The starting design was an antibody Fv modelled against CwlJ, a cell wall hydrolase from Bacillus subtilis.

Target sequence: MAVVRATSADVDLMARLLRAEAEGEGKQGMLLVGNVGINRLRANCSDFKGLRTIRQMIYQPHAFEAVTHGYFYQRARDSERALARRSINGERRWPAKFSLWYFRPQGDCPAQWYNQPFVARFKSHCFYQPTAETCENVYNTF

Starting design: VH: QVQLVQSGAEVKKPGASVKVSCKASGYTFTRSDINWVRQAPGQGLEWMGEINPYSGYTYYDEKFQGRVTMTRDTSISTAYMELSRLRSDDTAVYYCARAPFPTPYGLAYWGQGTTVTVSS VL: DIQMTQSPSFLSASVGDRVTITCRASQSIYDMLAWYQQKPEKAPKRLIYKASTLDSGVPSRFSGSGSGTEFTLTISSLQPEDFATYYCQQYNPFTSTFGQGTKLEIK

Predicted starting complex, target first:
């Protein structure tokens, strides 16, 4: 069952995002990016308050650099659409299960991201979960 | 109190299947993955895989891929591990285990174990 | 797959001794390592997570250190209840592997 409302166009859009953001991280890394995106949409707190649709989440200003590059606008594969559906259907995988941020550092992962705690690294990406003060709600969305 | 209570000991013949249950209590079952770990007599711990109880998605260690199936029933907060085409070297104690919420660093909560004996 | 090599496989020591158990990972696991104690016919008990963070209720004589590929569990002054088998576990995303264990016996 989908945990957010999604049309087939939303699935395709999500699939293009996963490919553009994390194709080099493999299927597992793309799933983690999808998890962060769905977490932002469902959390309704912090920088993500007011997001209501997958499209709004993806095009939120400064959220994903990939949407500014041509690769994002190319067709995704069936495999990326399958990963998008898994994320939309609520598959959540450590370390992205409750993460709202990730980024690619030069070197080691910082212990905090604007006072939000580091969770774990997967390949090139460092993942961060919110404090309760910032967003307790992500921990209640499952 | 977080508890994981497993089903009782089983004796099986080679070629059969076994299904071990793990009933969870004291927390919201869907928030944390259930892991399965086995230990053959006199041997170390061996991770078999995990299931996300909310979504039902599973991840198996390559060694068990094709023989293991992990499922759950959220209505009774119970996880299951089924191992098929049993061999004598599958004789072991099988544990379910849960990492803590919200940061699952390792396996903090373990069931009591289920002994599975495979003999002819 | 990430291999975990634990040493020594067995260790004989006396009450009051300081003991050190090591774990080596075949590739970097950063700090994603836990230590467990297991007594006969019991489930393992987590002692340490994130390489060095003591679990609630674990005595301060236990400590963990290391990162990357080399990790150490230290018991600063052995007590009678510490004679058990000890395991390390890597829990890097999407994978998990235990070391083969270290049996700690009374000398």
């Amino acid at each position: 069952m989908a945990v957010v409302r999604a049309t087939s166009a939303d699935v395709d859009l999500m699939a293009r995002l996963l490919r553009a953001e994390a194709e080099g991280e493999g299927k597992q890394g793309m799933l983690l990016v999808g998890n962060v995106g769905i977490n932002r949409l469902r959390a309704n707190c912090s920088d993500f308050k007011g997001l209501r649709t997958i499209r709004q989440m993806i095009y939120q200003p400064h959220a994903f650099e990939a949407v500014t590059h041509g690769y994002f606008y190319q067709r995704a594969r069936d495999s990326e659409r399958a990963l998008a559906r898994r994320s939309i259907n609520g598959e959540r995988r450590w370390p992205a299960k409750f993460s709202l941020w990730y980024f690619r550092p030069q070197g080691d992962c910082p212990a905090q991201w604007y006072n939000q705690p580091f969770v774990a690294r997967f390949k090139s990406h460092c993942f961060y979960q919110p404090t309760a003060e910032t967003c307790e709600n992500v921990y209640n969305t499952f | 109190q977080v508890q994981l209570v497993q089903s009782g000991a089983e004796v099986k013949k080679p070629g059969a299947s076994v299904k071990v249950s793990c009933k969870a209590s004291g927390y919201t079952f869907t928030r944390s993955d259930i892991n399965w770990v086995r230990q053959a007599p006199g041997q170390g711990l061996e991770w078999m895989g995990e299931i996300n109880p909310y979504s039902g998605y599973t991840y198996y260690d390559e060694k068990f891929q094709g023989r293991v199936t992990m499922t759950r029933d959220t209505s009774i907060s119970t996880a299951y591990m089924e191992l098929s085409r049993l061999r004598s070297d599958d004789t072991a104690v099988y544990y379910c285990a849960r990492a803590p919420f919200p940061t699952p660093y390792g396996l903090a909560y373990w069931g009591q174990g289920t002994t599975v004996t495979v003999s002819s | 797959d990430i291999q975990m090599t634990q040493s020594p496989s067995f260790l004989s020591a006396s009450v009051g001794d300081r003991v050190t158990i090591t774990c080596r990972a075949s590739q970097s696991i950063y700090d994603m390592l836990a230590w467990y104690q297991q007594k006969p016919e019991k489930a393992p008990k987590r002692l340490i997570y994130k390489a060095s963070t003591l679990d609630s209720g674990v005595p301060s004589r236990f400590s963990g250190s290391g990162s990357g590929t080399e990790f150490t569990l230290t018991i600063s002054s052995l007590q009678p209840e510490d004679f058990a088998t000890y395991y390390c576990q890597q829990y890097n995303p999407f994978t998990s592997t235990f070391g083969q264990g270290t049996k700690l016996e009374i000398k």

All structures and effects on binding described here were predicted by computer, not measured at the bench. Binder residues carry H: or L: for the heavy or light chain, while target residues have no prefix. Numbering is sequential along each chain and follows no antibody scheme.

The third loops of both chains met at target Trp94, which lay against H:Pro104, H:Tyr105 and L:Pro93. H:Phe101 and H:Pro102 rested on Phe98 and Tyr139, and L:Phe94 sat among Gln28, Leu32, Arg93 and Phe122. Salt bridges joined H:Asp33 to Lys97 and H:Glu50 to Arg93. Each design below was made from the running best and compared with it.

## Design 1: H:Tyr105

Mutating H:tyrosine 105 to valine came out slightly behind in the prediction. The tyrosine had leaned on Trp94 and hydrogen-bonded to the backbone of Val119, whereas the short, nonpolar valine kept no lasting contact. New hydrogen bonds from H:Tyr54 to Arg42 and H:Thr103 to Gln129 may have softened the loss. The start remained the running best.

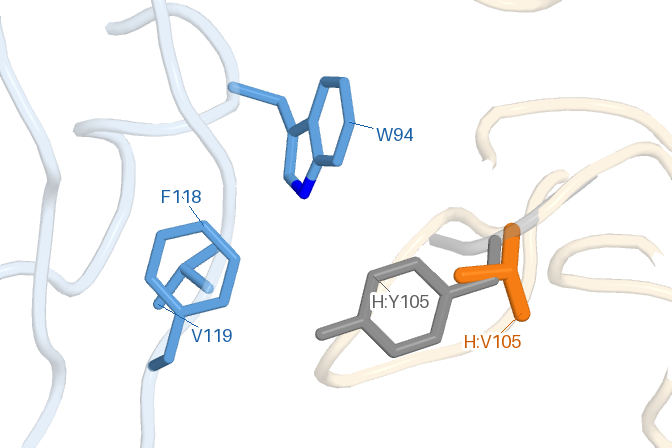
H:tyrosine 105 (gray) to valine (orange), with target Trp94, Phe118 and Val119 in blue. The close-ups each come from a single predicted structure, whose polar contacts are dashed; only those that persist from model to model count as bonds in the text.

## Design 2: L:Phe94

The change of L:phenylalanine 94 to aspartate was computed to be strongly unfavorable and was discarded. The ring had fitted against Gln28, Leu32, Arg93 and Phe122. The mutant could not be placed reliably on the target, so its contacts were unknown. A small, charged side chain probably made a poor neighbor for Leu32 and Phe122, even with an arginine nearby.

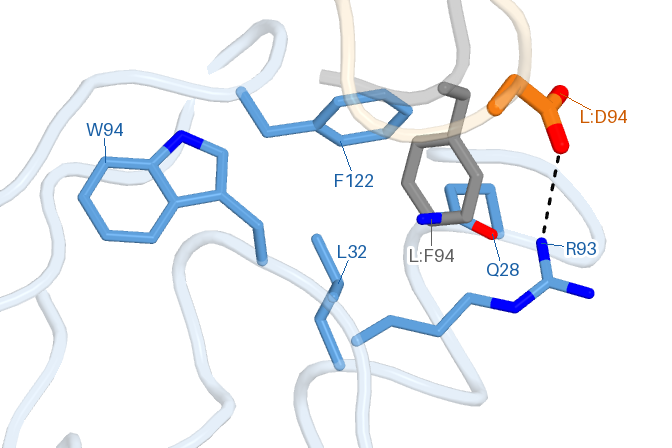
L:phenylalanine 94 to aspartate, among target Gln28, Leu32, Arg93 and Phe122.

## Design 3: H:Arg31

H:arginine 31 to tyrosine ranked far lower. The arginine had hydrogen-bonded to Asn140 and, through its own backbone, to Lys97. With tyrosine, no trustworthy model of the complex emerged. A rigid ring may have fitted badly where a flexible, charged chain had been, and arginine was kept.

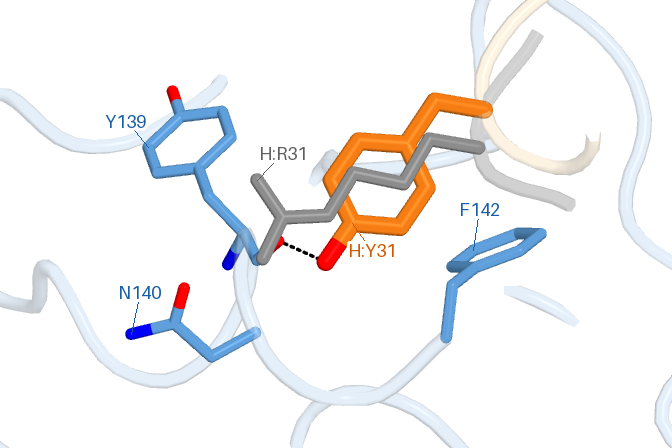
H:arginine 31 to tyrosine, near target Tyr139, Asn140 and Phe142.

## Design 4: L:Met32

Changing L:methionine 32 to lysine left the ranking about level. Methionine had only grazed Ala120 and Arg121, while lysine lay against Trp94 and hydrogen-bonded to the Arg121 backbone. Among other shifts, however, H:Glu50 lost its salt bridge to Arg93. Gains and losses may have cancelled, and the mutation was not retained.

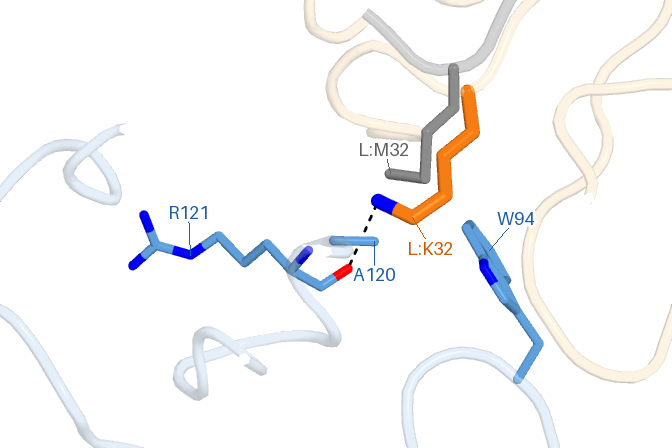
L:methionine 32 to lysine, beside target Trp94, Ala120 and Arg121.

## Design 5: H:Tyr54

With H:tyrosine 54 mutated to phenylalanine, the design came out slightly ahead in the prediction and became the running best. Both rings rested on Phe142, which suggested that the hydroxyl was dispensable there. H:Arg31 also gained a hydrogen bond to the backbone of Tyr139, which may have contributed.

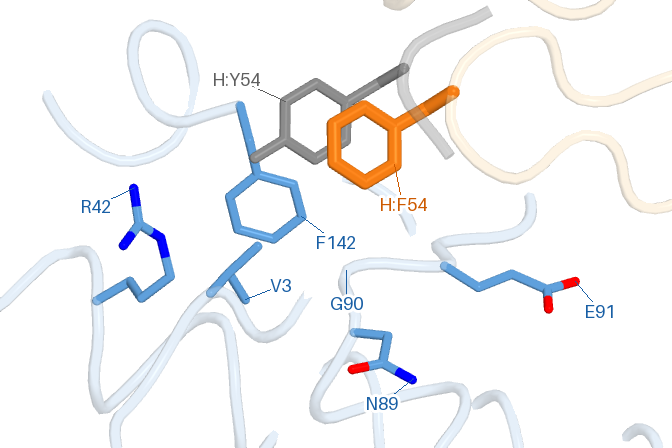
H:tyrosine 54 to phenylalanine, with target Val3, Arg42, Gly90 and Phe142.

## Design 6: H:Asn52

H:asparagine 52 to serine ranked higher and was carried forward alongside H:Phe54. Asparagine had hydrogen-bonded to the backbone of Arg92, yet the smaller serine made no persistent contact with the target. The contacts did not explain the gain, but the result showed that giving up a hydrogen bond need not lower predicted binding.

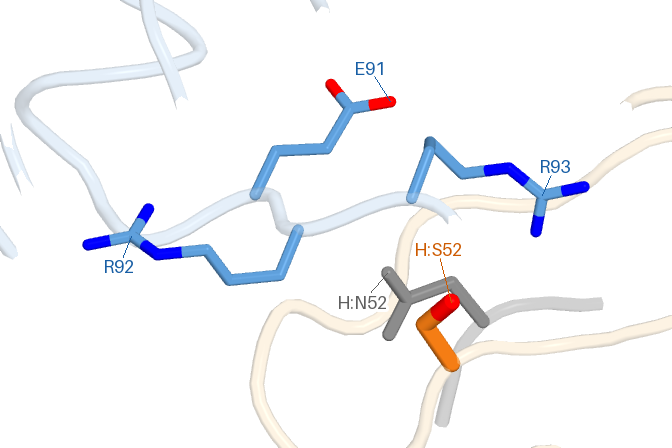
H:asparagine 52 to serine, next to target Glu91, Arg92 and Arg93.

## Design 7: H:Phe54

The mutation of H:phenylalanine 54 to histidine was computed to be roughly neutral. Phenylalanine by now touched Val3 as well as Phe142, and histidine kept Phe142 while trading Val3 for Lys97. A smaller, more polar ring apparently served about as well. The running best kept phenylalanine.

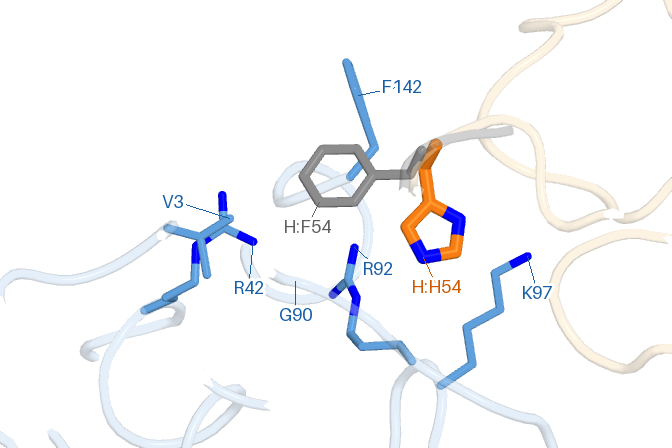
H:phenylalanine 54 to histidine, with target Val3, Lys97 and Phe142.

## Design 8: H:Arg31, H:Glu50, H:Ser52 and H:Tyr57

Together, H:arginine 31 to threonine, H:glutamate 50 to tryptophan, H:serine 52 to tyrosine and H:tyrosine 57 to asparagine came out far behind in the prediction. Beforehand, H:Arg31 had bonded to Lys97 and Asn140, H:Glu50 had paired with Arg93, and H:Tyr57 had lain against Arg86 and Glu91. The mutant's placement was too uncertain to interpret. Removing a charge partner and adding bulky rings were plausible causes, but no single mutation could be blamed, and all were dropped.

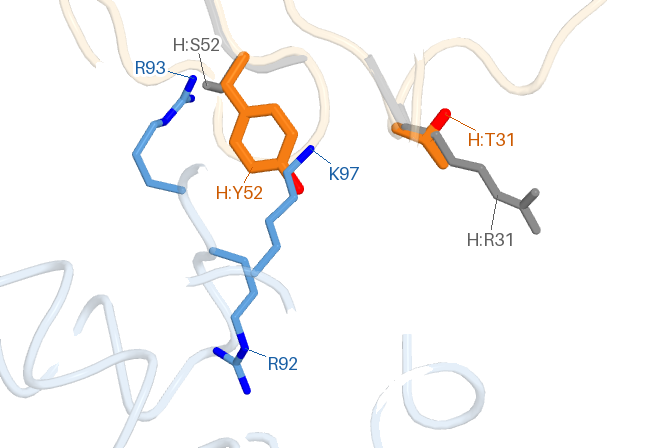
H:arginine 31 to threonine and H:serine 52 to tyrosine, with the old binder overlaid on the new pose near target Arg92, Arg93 and Lys97.

## Design 9: H:Pro104

H:proline 104 to isoleucine was computed to be unfavorable. Isoleucine kept the contact with Trp94 and added a hydrogen bond to it through its own backbone, while H:Tyr59 gained one to Gln28. Next door, though, H:Tyr105 lost its hold on both Trp94 and Val119. Proline restricts the backbone, so replacing it may have let this version of the loop shift at its neighbor's expense. The running best was unchanged.

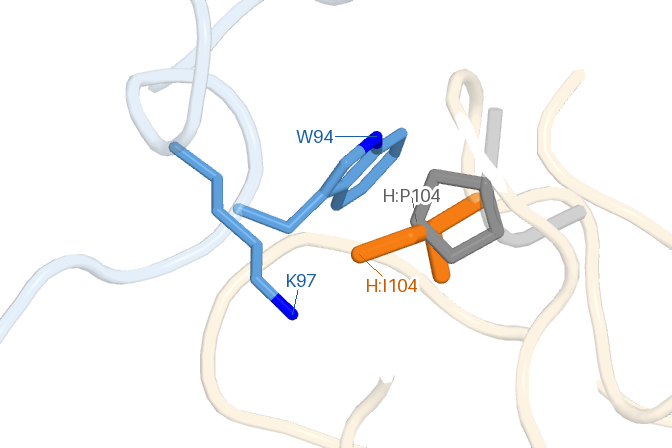
H:proline 104 to isoleucine, beside target Trp94 and Lys97.

## Design 10: H:Ser32, H:Pro100, H:Pro102 and L:Met32

The combination of H:serine 32 to valine, H:proline 100 to arginine, H:proline 102 to arginine and L:methionine 32 to asparagine ranked slightly higher, and all four entered the running best. H:Pro102 had touched Phe98 and Tyr139. The arginine replacing it kept Tyr139 and reached the acidic Glu136 to form a salt bridge. Position H:32 still only brushed Lys97, H:100 still had no stable contact, and L:Asn32 merely skimmed Trp94, where methionine had by then been resting.

Elsewhere, H:Arg31 and H:Phe101 picked up Phe142 as H:Phe54 let it go, and H:Tyr59 bonded to Arg86. The links from H:Asp33 to Lys97 and H:Arg31 to Asn140 were lost. The new salt bridge may have helped, but the small gain belonged to the set as a whole.

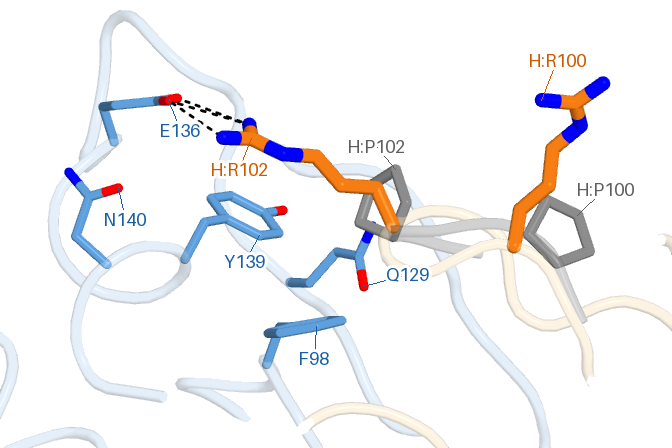
H:proline 102 to arginine and H:proline 100 to arginine, with target Phe98, Gln129, Glu136 and Tyr139.

## Design 11: H:Ser52

Reverting H:serine 52 to asparagine made little difference to the prediction, so serine stayed. The hydrogen bond to the Arg92 backbone returned, and H:Phe101 moved from Phe142 to Tyr139. As in design 6, that bond brought no evident benefit, and serine's earlier advantage seemed to depend on the surrounding sequence.

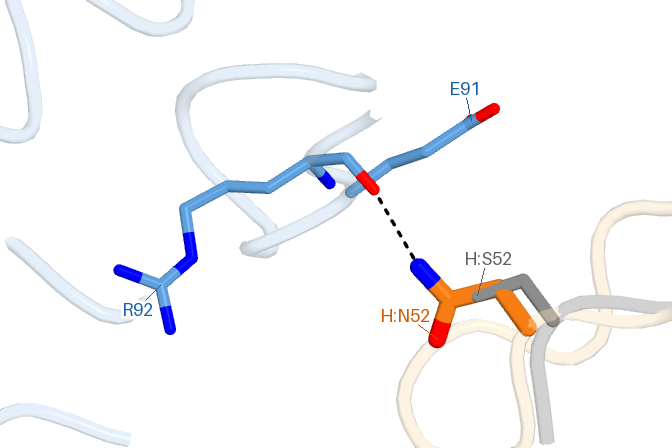
H:serine 52 to asparagine, next to target Glu91 and Arg92.

## Design 12: H:Arg102

H:arginine 102 to tyrosine ranked about the same and was not adopted. Tyrosine lay against Tyr139 but gave up the salt bridge to Glu136, while H:Phe54 regained Phe142 from H:Arg31 and H:Phe101. The salt bridge therefore appeared optional. What proline, arginine and tyrosine shared at this position was contact with Tyr139.

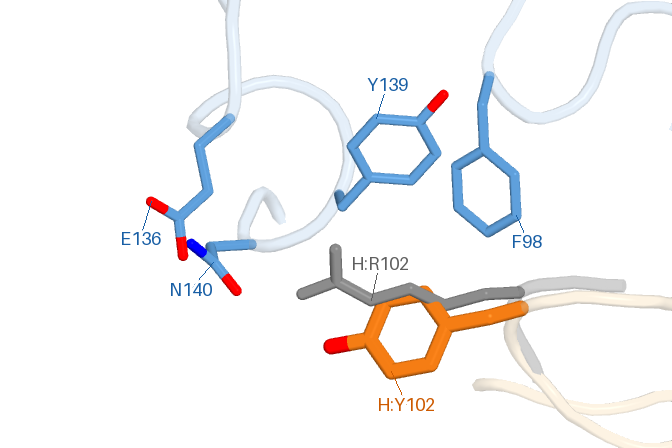
H:arginine 102 to tyrosine, with target Phe98, Glu136 and Tyr139.

## Design 13: H:Arg31, H:Phe101, H:Pro104 and L:Asn92

A design joining H:arginine 31 to asparagine, H:phenylalanine 101 to arginine, H:proline 104 to serine and L:asparagine 92 to aspartate was computed to be highly unfavorable and was set aside. H:Arg31 had engaged Lys97 and Phe142, H:Phe101 had rested on Phe98 and Phe142, and H:Pro104 had lain on Trp94, which L:Asn92 only grazed. No dependable arrangement was found for the mutant. Polar side chains probably suited this aromatic surface poorly, although the individual effects could not be separated.

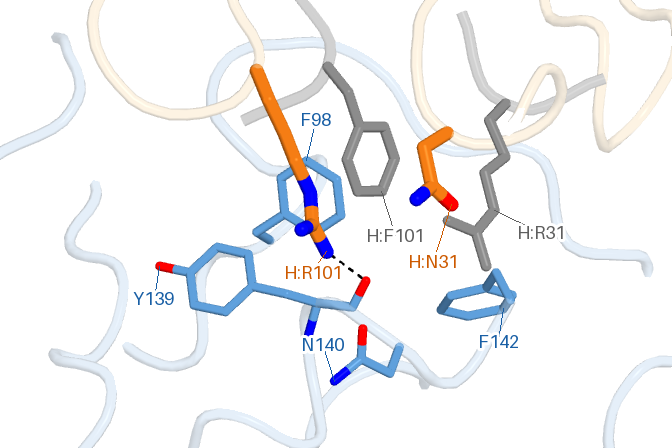
H:phenylalanine 101 to arginine and H:arginine 31 to asparagine, near target Phe98, Tyr139, Asn140 and Phe142.

## Design 14: H:Pro104

H:proline 104 to isoleucine, made on the updated running best, came out ahead in the prediction and was carried forward. As in design 9, isoleucine kept proline's contact with Trp94 and added a backbone hydrogen bond to it. This time H:Tyr105 stayed on Trp94, while H:Phe54 recovered Phe142 and H:Phe101 returned to Tyr139. The two backgrounds differed only by the mutations of design 10, which had removed two other prolines from this loop. The altered loop may have accommodated isoleucine more easily.

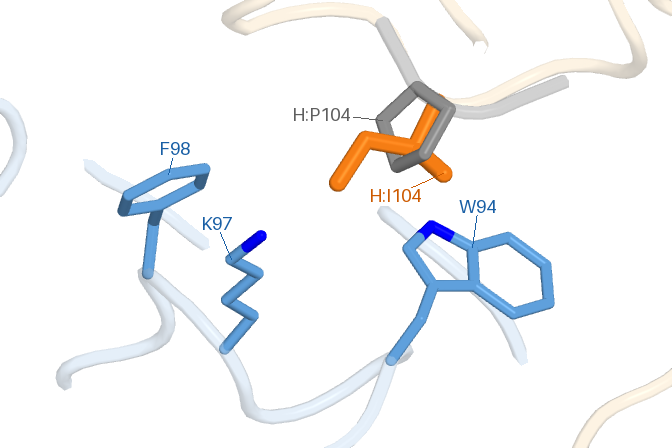
H:proline 104 to isoleucine, beside target Trp94, Lys97 and Phe98.

## Design 15: H:Phe54

Mutating H:phenylalanine 54 to isoleucine ranked lower, and phenylalanine was kept. The ring had spanned Val3, Gly90 and Phe142, but isoleucine reached only Phe142, and H:Tyr59 lost its hydrogen bond to Glu91. Since tyrosine and histidine had both ranked close to phenylalanine, a flat ring seemed to matter more here than hydrophobicity alone.

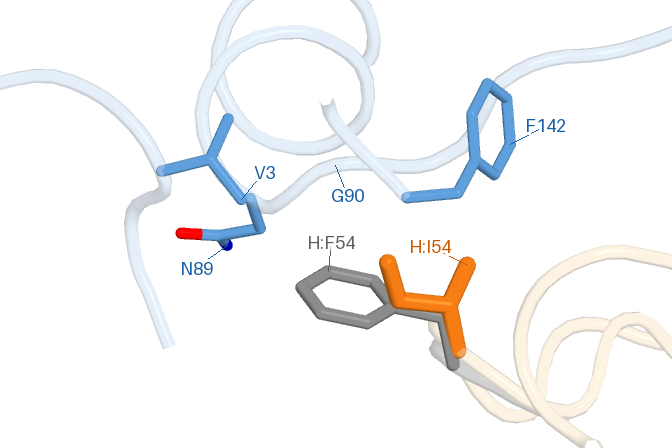
H:phenylalanine 54 to isoleucine, with target Val3, Asn89, Gly90 and Phe142.

## What CwlJ asked of a binder

Design 14 was the best overall. It ranked far higher than the start, and its interface was predicted with confidence. It carried H:Val32, H:Ser52, H:Phe54, H:Arg100, H:Arg102, H:Ile104 and L:Asn32.

Final design: VH: QVQLVQSGAEVKKPGASVKVSCKASGYTFTRVDINWVRQAPGQGLEWMGEISPFSGYTYYDEKFQGRVTMTRDTSISTAYMELSRLRSDDTAVYYCARARFRTIYGLAYWGQGTTVTVSS VL: DIQMTQSPSFLSASVGDRVTITCRASQSIYDNLAWYQQKPEKAPKRLIYKASTLDSGVPSRFSGSGSGTEFTLTISSLQPEDFATYYCQQYNPFTSTFGQGTKLEIK

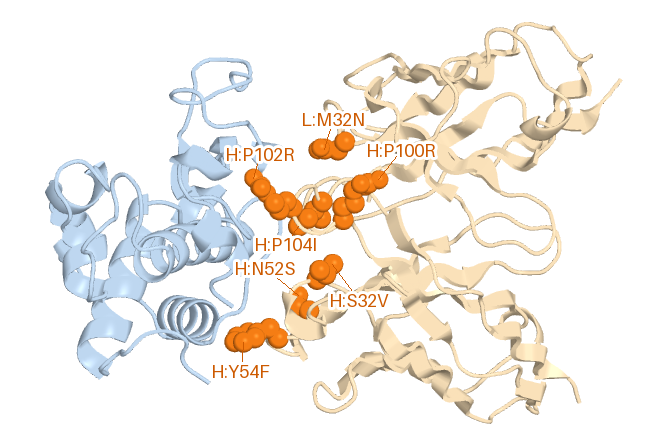
The final complex, with the target in pale blue, the binder in pale orange and the side chains that differ from the start as orange spheres.

The predictions favored aromatic and nonpolar side chains over the target's exposed rings: L:Phe94 at Leu32 and Phe122, H:Phe101 at Phe98 and Tyr139, and a ring at H:54 against Phe142. Trp94 was surrounded by H:Ile104, H:Tyr105, L:Tyr91 and L:Pro93. Around this core, the final model paired the acidic H:Asp33 and H:Glu50 with Lys97 and Arg93, though neither was mutated alone, and H:Arg31 hydrogen-bonded to Lys97 and Asn140. Position H:102 accepted arginine or tyrosine against Tyr139, and at H:52 serine did at least as well as asparagine.

The predictions strongly disfavored aspartate at L:94, tyrosine at H:31 and the combinations that replaced several established contacts at once. Losing the ring cost less at H:54, and only a little at H:105. They favored isoleucine at H:104 only alongside the mutations of design 10, so a residue's predicted value depended on the sequence around it.